Student: The target is a bacterial four helix bundle protein: MEVRSYRDLMVWKKSMDLAAAVYRLTRQMPKQEEYRITSQMIRASTSVPANIAEGHGRGTRKDYANFVSIARGSLFELETFVLLVQHLKIAEDEQCVSILEQADEVSRMLTALRARLVPRT

The starting nanobody, numbered sequentially rather than by an antibody scheme, is: EVQLVESGGGVVQPGGSLRLSCAASGFTIGYRNMYWYRQAAGIERELIARISVTGDIDYVDSVKGRFTISRDNSENTMYLQMNSLRAEDTGLYYCAKKDWKLFKRGEMIWGQGTLVTVSS

Predicted structure:
């Protein structure tokens, strides 16, 4: 089947699942973190599917690839925050690892997508 | 202490079947991307199967339709069902996972391996 909507993209679907998992993790963190790290984690995680969708709607492969790169940047930012809260023991170790594993899966998909959009010389 | 212990290897005729097990301790297997690799003599380890934390499964083309990866979270064990075995499937089979400690940079943790020999 031809891909006609960003909602048909597996990477978008998986990035939405990732954002939901991050949201659930942040609800279990200490409430004093709500305005410190929690909002940053949610912003980074929701930026991933948002940038995939925006890139998909652009008119050129170059623009699409640029938004995929932005999505990867947000993913690395999320990874950094999750590693930090794991290190500080303010979030459960197993839940942090689960999110890191999902982020790694999305990262591999974004890398493959970008490679198809921008040929190397 | 994190450990991965493979078992179930052995000698089998071409066309035969084996089921490999990867028993995990020190972590919960259901919250991890888990991997099977194999290594033939004189060759680097080759990824052959992967099961993601969300349950997505990938295989290398040479084993698609013949091998099935699965896991049993209640036993904390991953499996590789190998059917229609061929001589080229001979090798040492490893299970693996990534290490997600802050300063480990996602390095792989390996089991000791279990030997599979397919010979006529």
């Amino acid at each position: 089947m031809e891909v006609r909507s960003y909602r048909d993209l597996m990477v978008w679907k998986k990035s939405m699942d990732l954002a939901a998992a991050v949201y659930r993790l942040t609800r279990q963190m200490p409430k004093q973190e709500e305005y410190r790290i929690t909002s940053q984690m949610i912003r980074a995680s929701t930026s991933v599917p948002a940038n995939i969708a925006e890139g998909h709607g652009r008119g050129t492969r170059k623009d699409y690839a640029n938004f995929v790169s932005i999505a990867r940047g947000s993913l690395f930012e999320l990874e950094t925050f999750v590693l930090l809260v794991q290190h500080l023991k303010i979030a459960e170790d197993e839940q942090c690892v689960s999110i890191l594993e999902q982020a790694d899966e999305v990262s591999r998909m974004l890398t493959a997508l970008r490679a198809r959009l921008v040929p190397r010389t | 202490e994190v450990q991965l212990v493979e078992s179930g290897g052995g000698v089998v005729q071409p066309g035969g079947s084996l089921r490999l097990s990867c028993a995990a301790s020190g972590f919960t297997i259901g919250y991890r991307n888990m991997y099977w690799y194999r290594q033939a003599a004189g060759i680097e380890r080759e990824l052959i199967a992967r099961i993601s934390v969300t349950g997505d499964i990938d295989y290398v083309d040479s084993v698609k339709g013949r091998f099935t990866i699965s896991r049993d979270n209640s036993e904390n064990t991953m499996y590789l069902q190998m059917n229609s075995l061929r001589a080229e499937d001979t090798g040492l089979y490893y299970c693996a996972k990534k290490d997600w400690k802050l300063f480990k940079r996602g390095e792989m943790i390996w089991g000791q391996g279990t030997l599979v020999t397919v010979s006529s």

Tutor: All the structures and binding outcomes we discuss are computed predictions, and none comes from an experiment.

Student: The first variant is N33T, in the binder's CDR1. Asn33 rests against the target's Glu101 and hydrogen bonds with it through both backbone and side chain. What happens?

Tutor: The mutation is predicted to weaken binding greatly, so the starting sequence remains our working design. No reliable bound arrangement emerges, leaving the contacts of Thr33 unknown. In this sequence, the hydrogen bonding of Asn33 may be needed to settle the loop.

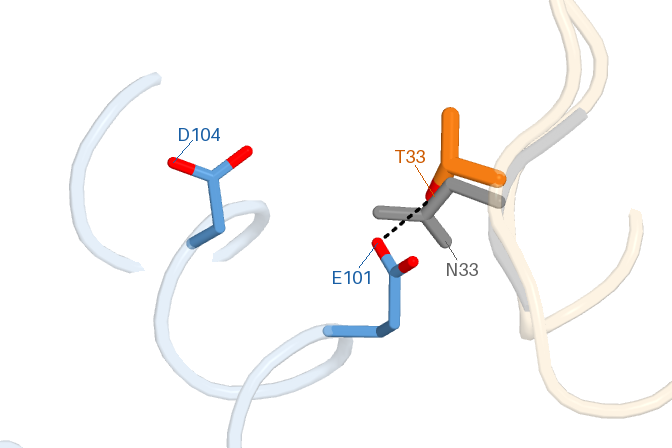
N33T beside target Glu101 and Asp104, with the old side chain in gray, the new one in orange and target residues in blue. In every panel, a dashed line is a polar contact in that particular model; only those that persist from model to model count as bonds in the text.

Student: What about W100S? In CDR3, Trp100 lies against the target's Val97, Leu100, Glu101 and Asp104, and hydrogen bonds to Glu101.

Tutor: This is expected to reduce affinity sharply. The binder cannot be placed with confidence, probably because serine is far too small to cover the helical surface beneath the indole ring.

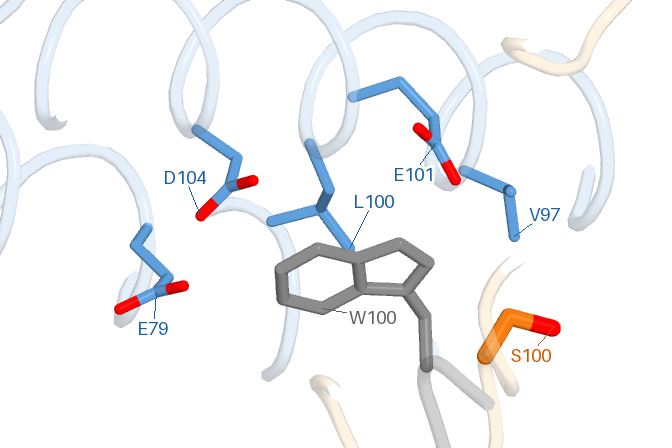
W100S with target Val97, Leu100, Glu101 and Asp104.

Student: Suppose N33D and W100L come together, changing both of those partners of the target's Glu101.

Tutor: The pair is predicted to weaken binding, and again there is no dependable structure. Aspartate could repel Glu101, while leucine lacks the ring's breadth and its hydrogen bond donor, but their effects cannot be separated.

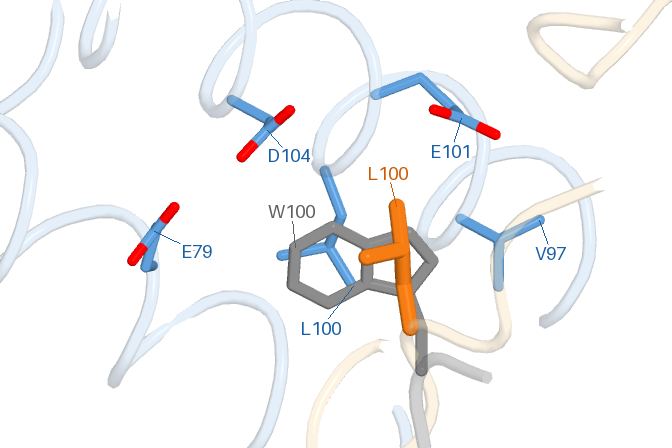
W100L with target Val97, Leu100, Glu101 and Asp104.

Student: Next are Y31L and R32N in CDR1. Tyr31 sits against the target's Glu94 and Ser98. Arg32 forms a salt bridge with Glu94 and leans on Val97 and Glu101.

Tutor: Together they are expected to enhance affinity, and both enter the working design. Leu31 keeps the tyrosine's contacts, while Asn32 only grazes Val97 and Glu101. The salt bridge is gone, but the binder's Thr28 now hydrogen bonds to Glu94, including through backbone. Smaller side chains may let the loop seat better, though this variant cannot credit either mutation alone.

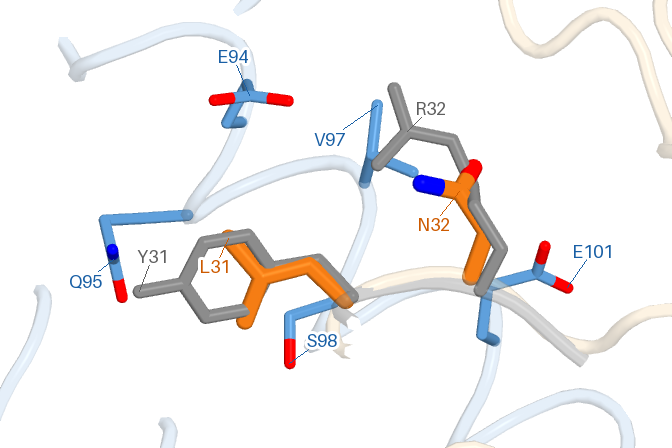
Y31L and R32N near target Glu94, Val97, Ser98 and Glu101.

Student: In CDR3, Arg105 contacts the target's Glu79 and forms a salt bridge with it. How does R105V fare?

Tutor: It is predicted to strengthen binding and is carried forward. Val105 nestles against the target's Leu83, which the binder's Leu102 also touches. Extending that nonpolar patch is plausibly worth more than a salt bridge made by a flexible arginine that water solvates well.

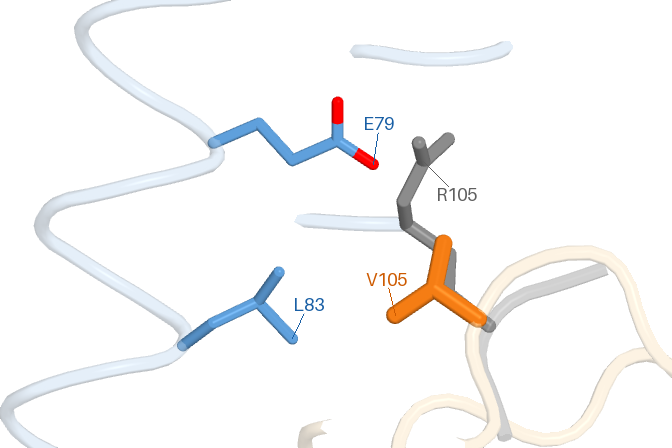
R105V with target Glu79 and Leu83.

Student: W100Y puts a different aromatic ring where tryptophan covers the target's Val97, Leu100, Glu101 and Asp104. What follows?

Tutor: Tyrosine is expected to reduce affinity substantially, so Trp100 stays. Tyr100 retains most contacts, including the hydrogen bond to Glu101, but misses Asp104. A salt bridge between the binder's Arg50 and the target's Glu105 also disappears. The site seems to need the full size and shape of the indole.

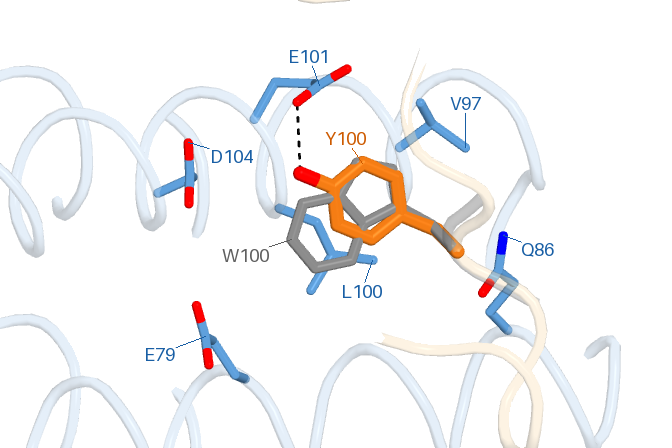
W100Y among target Val97, Leu100, Glu101 and Asp104.

Student: And I57L in CDR2, where Ile57 has no consistent contact with the target?

Tutor: Predicted binding is essentially unchanged, and the working design keeps Ile57. Leu57 does not engage the target either, which probably explains why the swap matters so little.

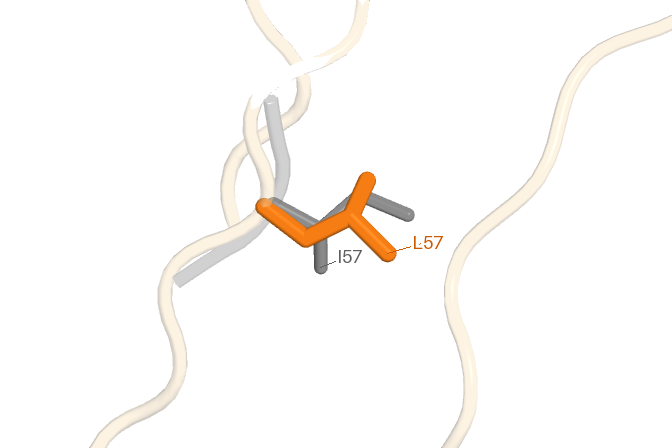
I57L, with no target residue near enough to be drawn.

Student: Lys98 in CDR3 makes a salt bridge with the target's Asp104. What does K98R do?

Tutor: That mutation is predicted to weaken binding and is left behind. Arg98 makes the same salt bridge, so the contacts do not explain the loss. Its bulkier charged group may simply fit less comfortably.

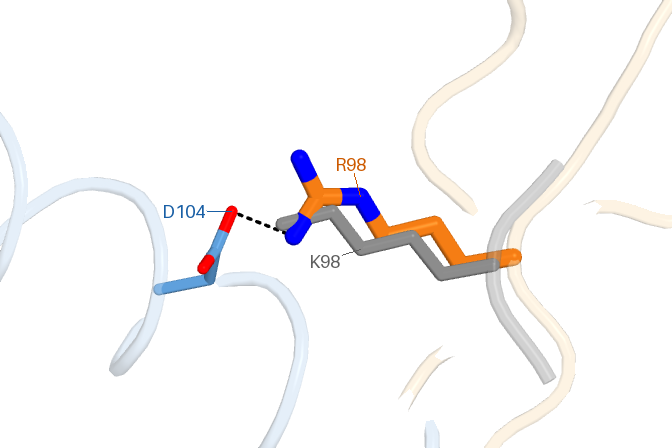
K98R opposite target Asp104.

Student: How about K101S? The binder's Lys101, also in CDR3, just brushes the target's Gln86.

Tutor: Affinity is expected to stay about level, and Lys101 is retained. Ser101 has no lasting contact with the target, suggesting that the light touch on Gln86 contributes little.

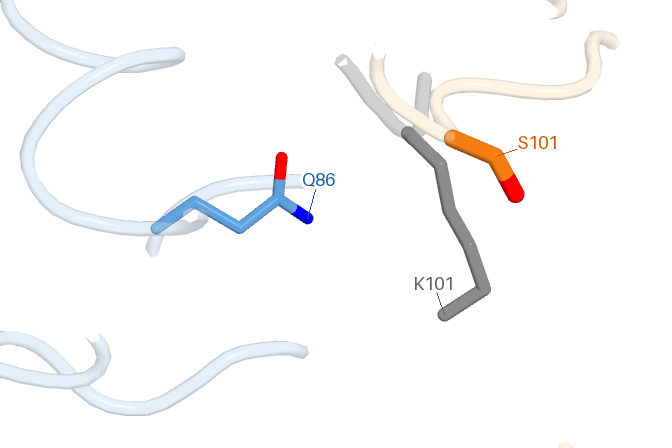
K101S near target Gln86.

Student: Now take N33H with W100I. Asn33 hydrogen bonds to the target's Glu101, and Trp100 spans the surface from Val97 to Asp104.

Tutor: This combination is predicted to weaken binding severely, and neither mutation is kept. There is no trustworthy complex from which to read contacts. Losing the indole could be enough, given the other Trp100 variants, but histidine's share is unknown.

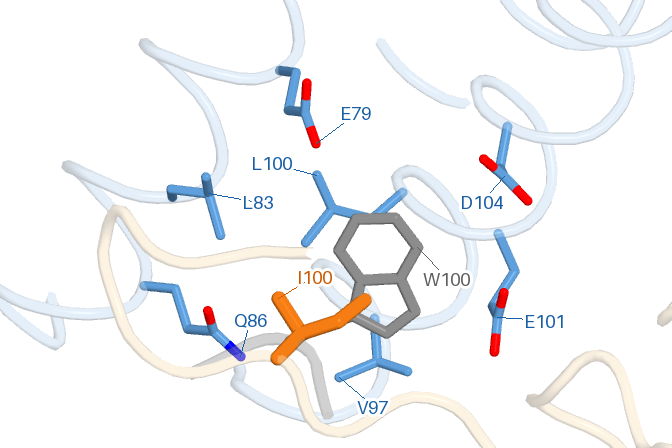
W100I, with the variant laid onto the earlier design's pose, near target Val97, Leu100, Glu101 and Asp104.

Student: The working design now carries Y31L, R32N and R105V, with Asn33 still bonded to the target's Glu101. What does N33T do here?

Tutor: Here it is expected to enhance affinity, and it joins the working design. Thr33 keeps hydrogen bonds to Glu101, although it gives up the packing and the bond to that residue's backbone. In CDR2, Ser52 and Thr54 gain hydrogen bonds to the target's Glu105, and Thr54 also settles against it, while Arg50 loses its salt bridge there.

The same mutation is strongly unfavorable in the starting sequence, so its value depends on context. The altered neighbors at binder positions 31 and 32 may allow a shift that suits CDR2, though R105V could also matter.

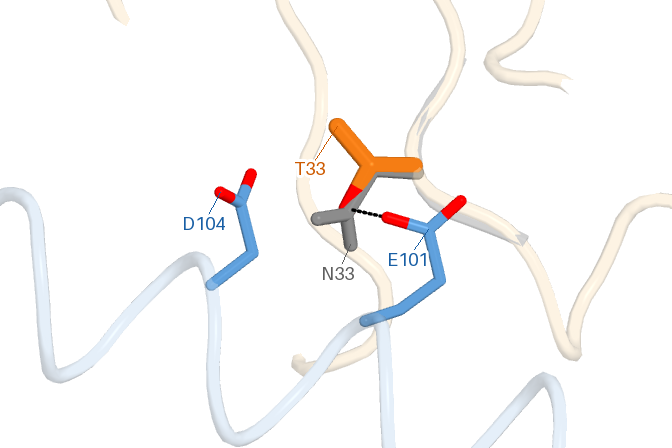
N33T in the later background, beside target Glu101 and Asp104.

Student: N32R restores the original arginine, where Asn32 only skims the target's Val97 and Glu101. What is the result?

Tutor: The reversal is predicted to weaken binding considerably, so Asn32 stays. Arg32 regains its salt bridge with the target's Glu94 and its packing on Val97 and Glu101, while the binder's Ser52 stops packing against Glu105. Perhaps accommodating the long side chain draws CDR2 out of position. This suggests that R32N contributes to the earlier gain, and that richer local contacts need not make a better interface.

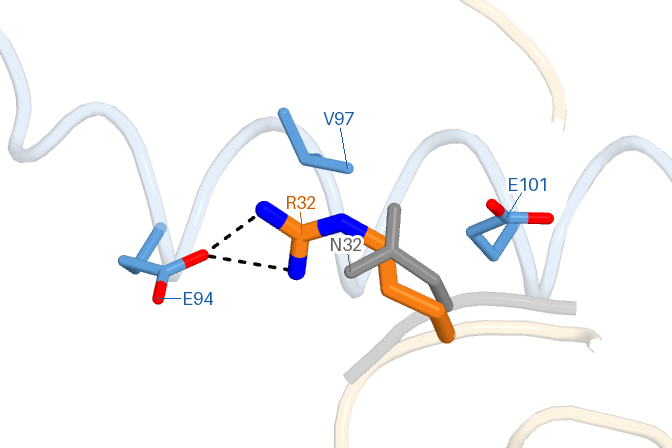
N32R with target Glu94, Val97 and Glu101.

Student: Thr54 in CDR2 hydrogen bonds to the target's Lys14 and Glu105, and rests against the latter. What about T54S?

Tutor: Serine is expected to reduce affinity and is not adopted. Ser54 holds on to Lys14 but loses Glu105, and the binder's Ser52 and Val53 lose their packing on Glu105 and Gln102, respectively. Threonine's methyl group probably helps aim the hydroxyl and steady the turn.

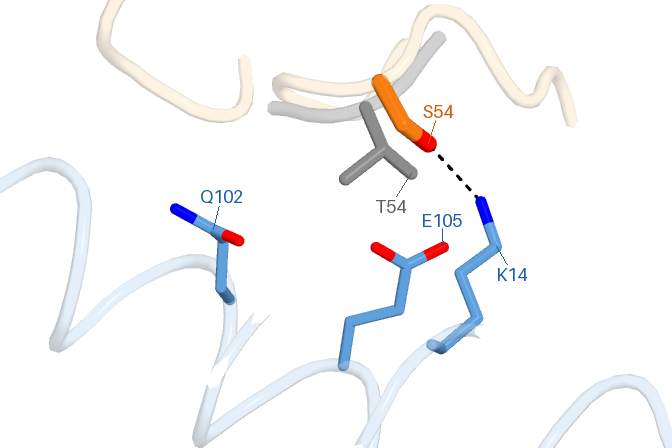
T54S with target Lys14, Gln102 and Glu105.

Student: With W100N, an amide replaces the ring that covers the target's Val97 and Leu100 and hydrogen bonds to Glu101. How does that compare?

Tutor: It is predicted to weaken binding by a wide margin, and the binder's position becomes uncertain. Asparagine can donate a hydrogen bond, but presumably cannot replace so much nonpolar surface. Trp100 remains.

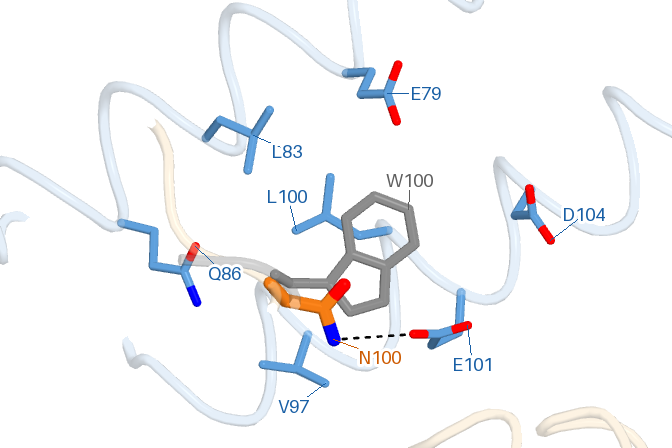
W100N near target Val97, Leu100, Glu101 and Asp104.

Student: Another variant combines F27R in CDR1 with R50S in CDR2. Phe27 scarcely reaches the target's Glu94, while Arg50 lies against the target's Arg108, close to a like charge.

Tutor: These are expected to reduce affinity greatly, and both are dropped. Arg27 still hardly meets Glu94, and Ser50 has no stable contact. The binder's Thr28 loses its hydrogen bonds to Glu94, and Ser52 its packing on Glu105. Phe27 may support the shape of CDR1, or Arg50 may offer useful packing despite its charge. Either mutation could be responsible.

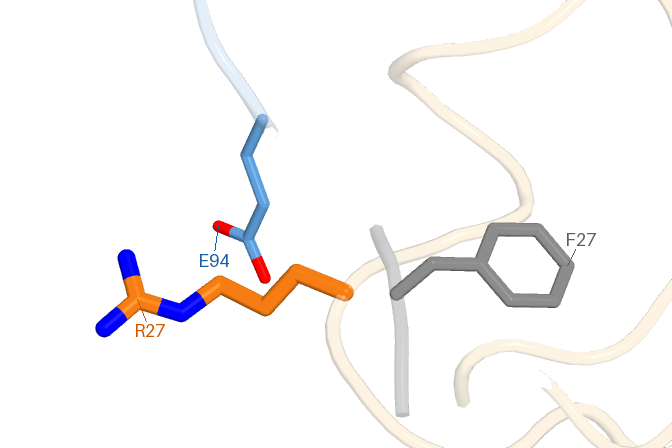
F27R near target Glu94, with the old binder laid onto the new pose.

Student: Val53 in CDR2 fits against the target's Glu101 and Gln102. What happens with V53S?

Tutor: The change is predicted to weaken binding markedly, so valine stays. Ser53 makes only glancing contact with Glu101, and the binder's Ser52 and Thr54 both lose their hydrogen bonds to Glu105. Even polar target residues have nonpolar stems, and valine's fit against them probably positions the neighboring hydroxyls.

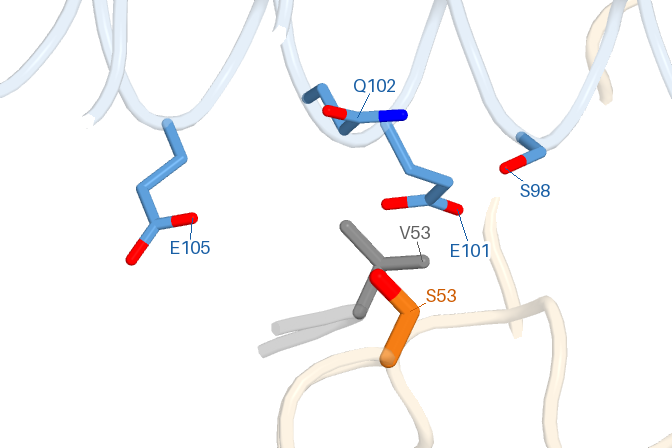
V53S with target Ser98, Glu101, Gln102 and Glu105.

Student: And S52Q? The binder's Ser52 sits against the target's Glu105 and hydrogen bonds to it.

Tutor: Glutamine is expected to reduce affinity, so Ser52 is kept. Gln52 still touches Glu105 but hydrogen bonds to the target's Arg108 instead, and the binder's Thr54 loses its packing on Glu105. The longer side chain seems to overshoot a partner that serine reaches neatly.

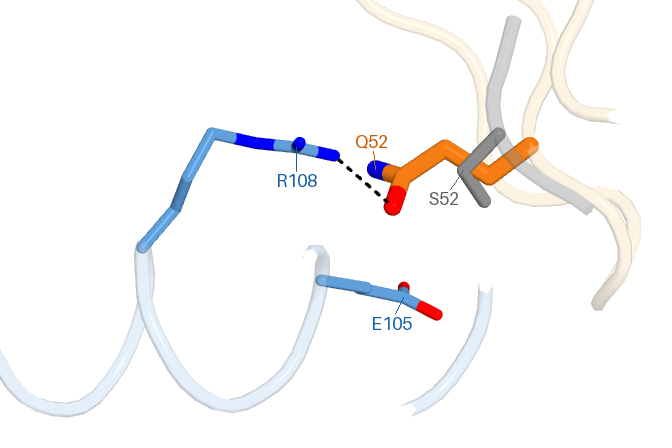
S52Q with target Glu105 and Arg108.

Student: Which design comes out best overall?

Tutor: The one carrying Y31L, R32N, N33T and R105V. Together these are predicted to strengthen binding greatly over the start, with a confidently modelled interface. Its sequence is: EVQLVESGGGVVQPGGSLRLSCAASGFTIGLNTMYWYRQAAGIERELIARISVTGDIDYVDSVKGRFTISRDNSENTMYLQMNSLRAEDTGLYYCAKKDWKLFKVGEMIWGQGTLVTVSS

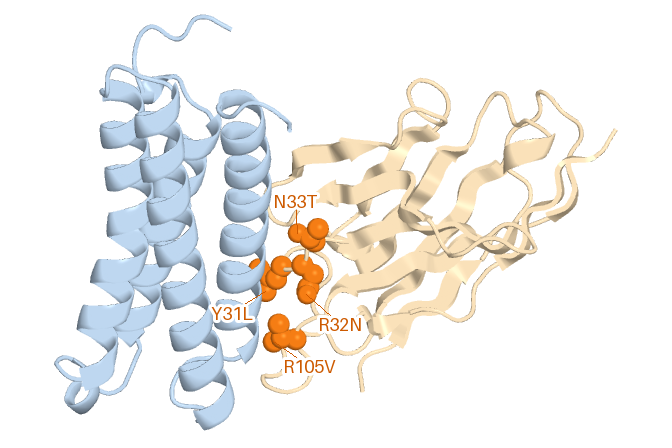
The whole final complex, with the target in pale blue, the binder in pale orange and side chains that differ from the start as orange spheres.

Student: So what does this target want from a binder?

Tutor: The predictions favor close packing and short hydrogen bonding side chains along its largely acidic helical face. In CDR3, they favor tryptophan at position 100, covering the target's Val97, Leu100, Glu101 and Asp104, and every variant that replaces it fares worse. Lysine is preferred over arginine at binder position 98, opposite Asp104, while the nonpolar Leu102 and Val105 meet the target's Leu83.

In CDR2, the favored arrangement has the hydroxyls of Ser52 and Thr54 on the target's Glu105, with Val53 packed against Glu101 and Gln102, and Thr54 and Asp56 reaching the target's Lys14. In CDR1, it has Thr28 and Leu31 at the target's Glu94, a modest, neutral Asn32, and Thr33 bonded to Glu101, although that threonine helps only in the later background. Binder positions 57 and 101 tolerate the substitutions tried.

The predictions argue against shrinking Trp100, trimming Val53 or Thr54 to serine, lengthening Ser52, or combining F27R with R50S. They also discourage choosing arginine merely because the target surface is acidic: at binder positions 32 and 105, modelled binding is better with a smaller, uncharged residue than with the salt bridge.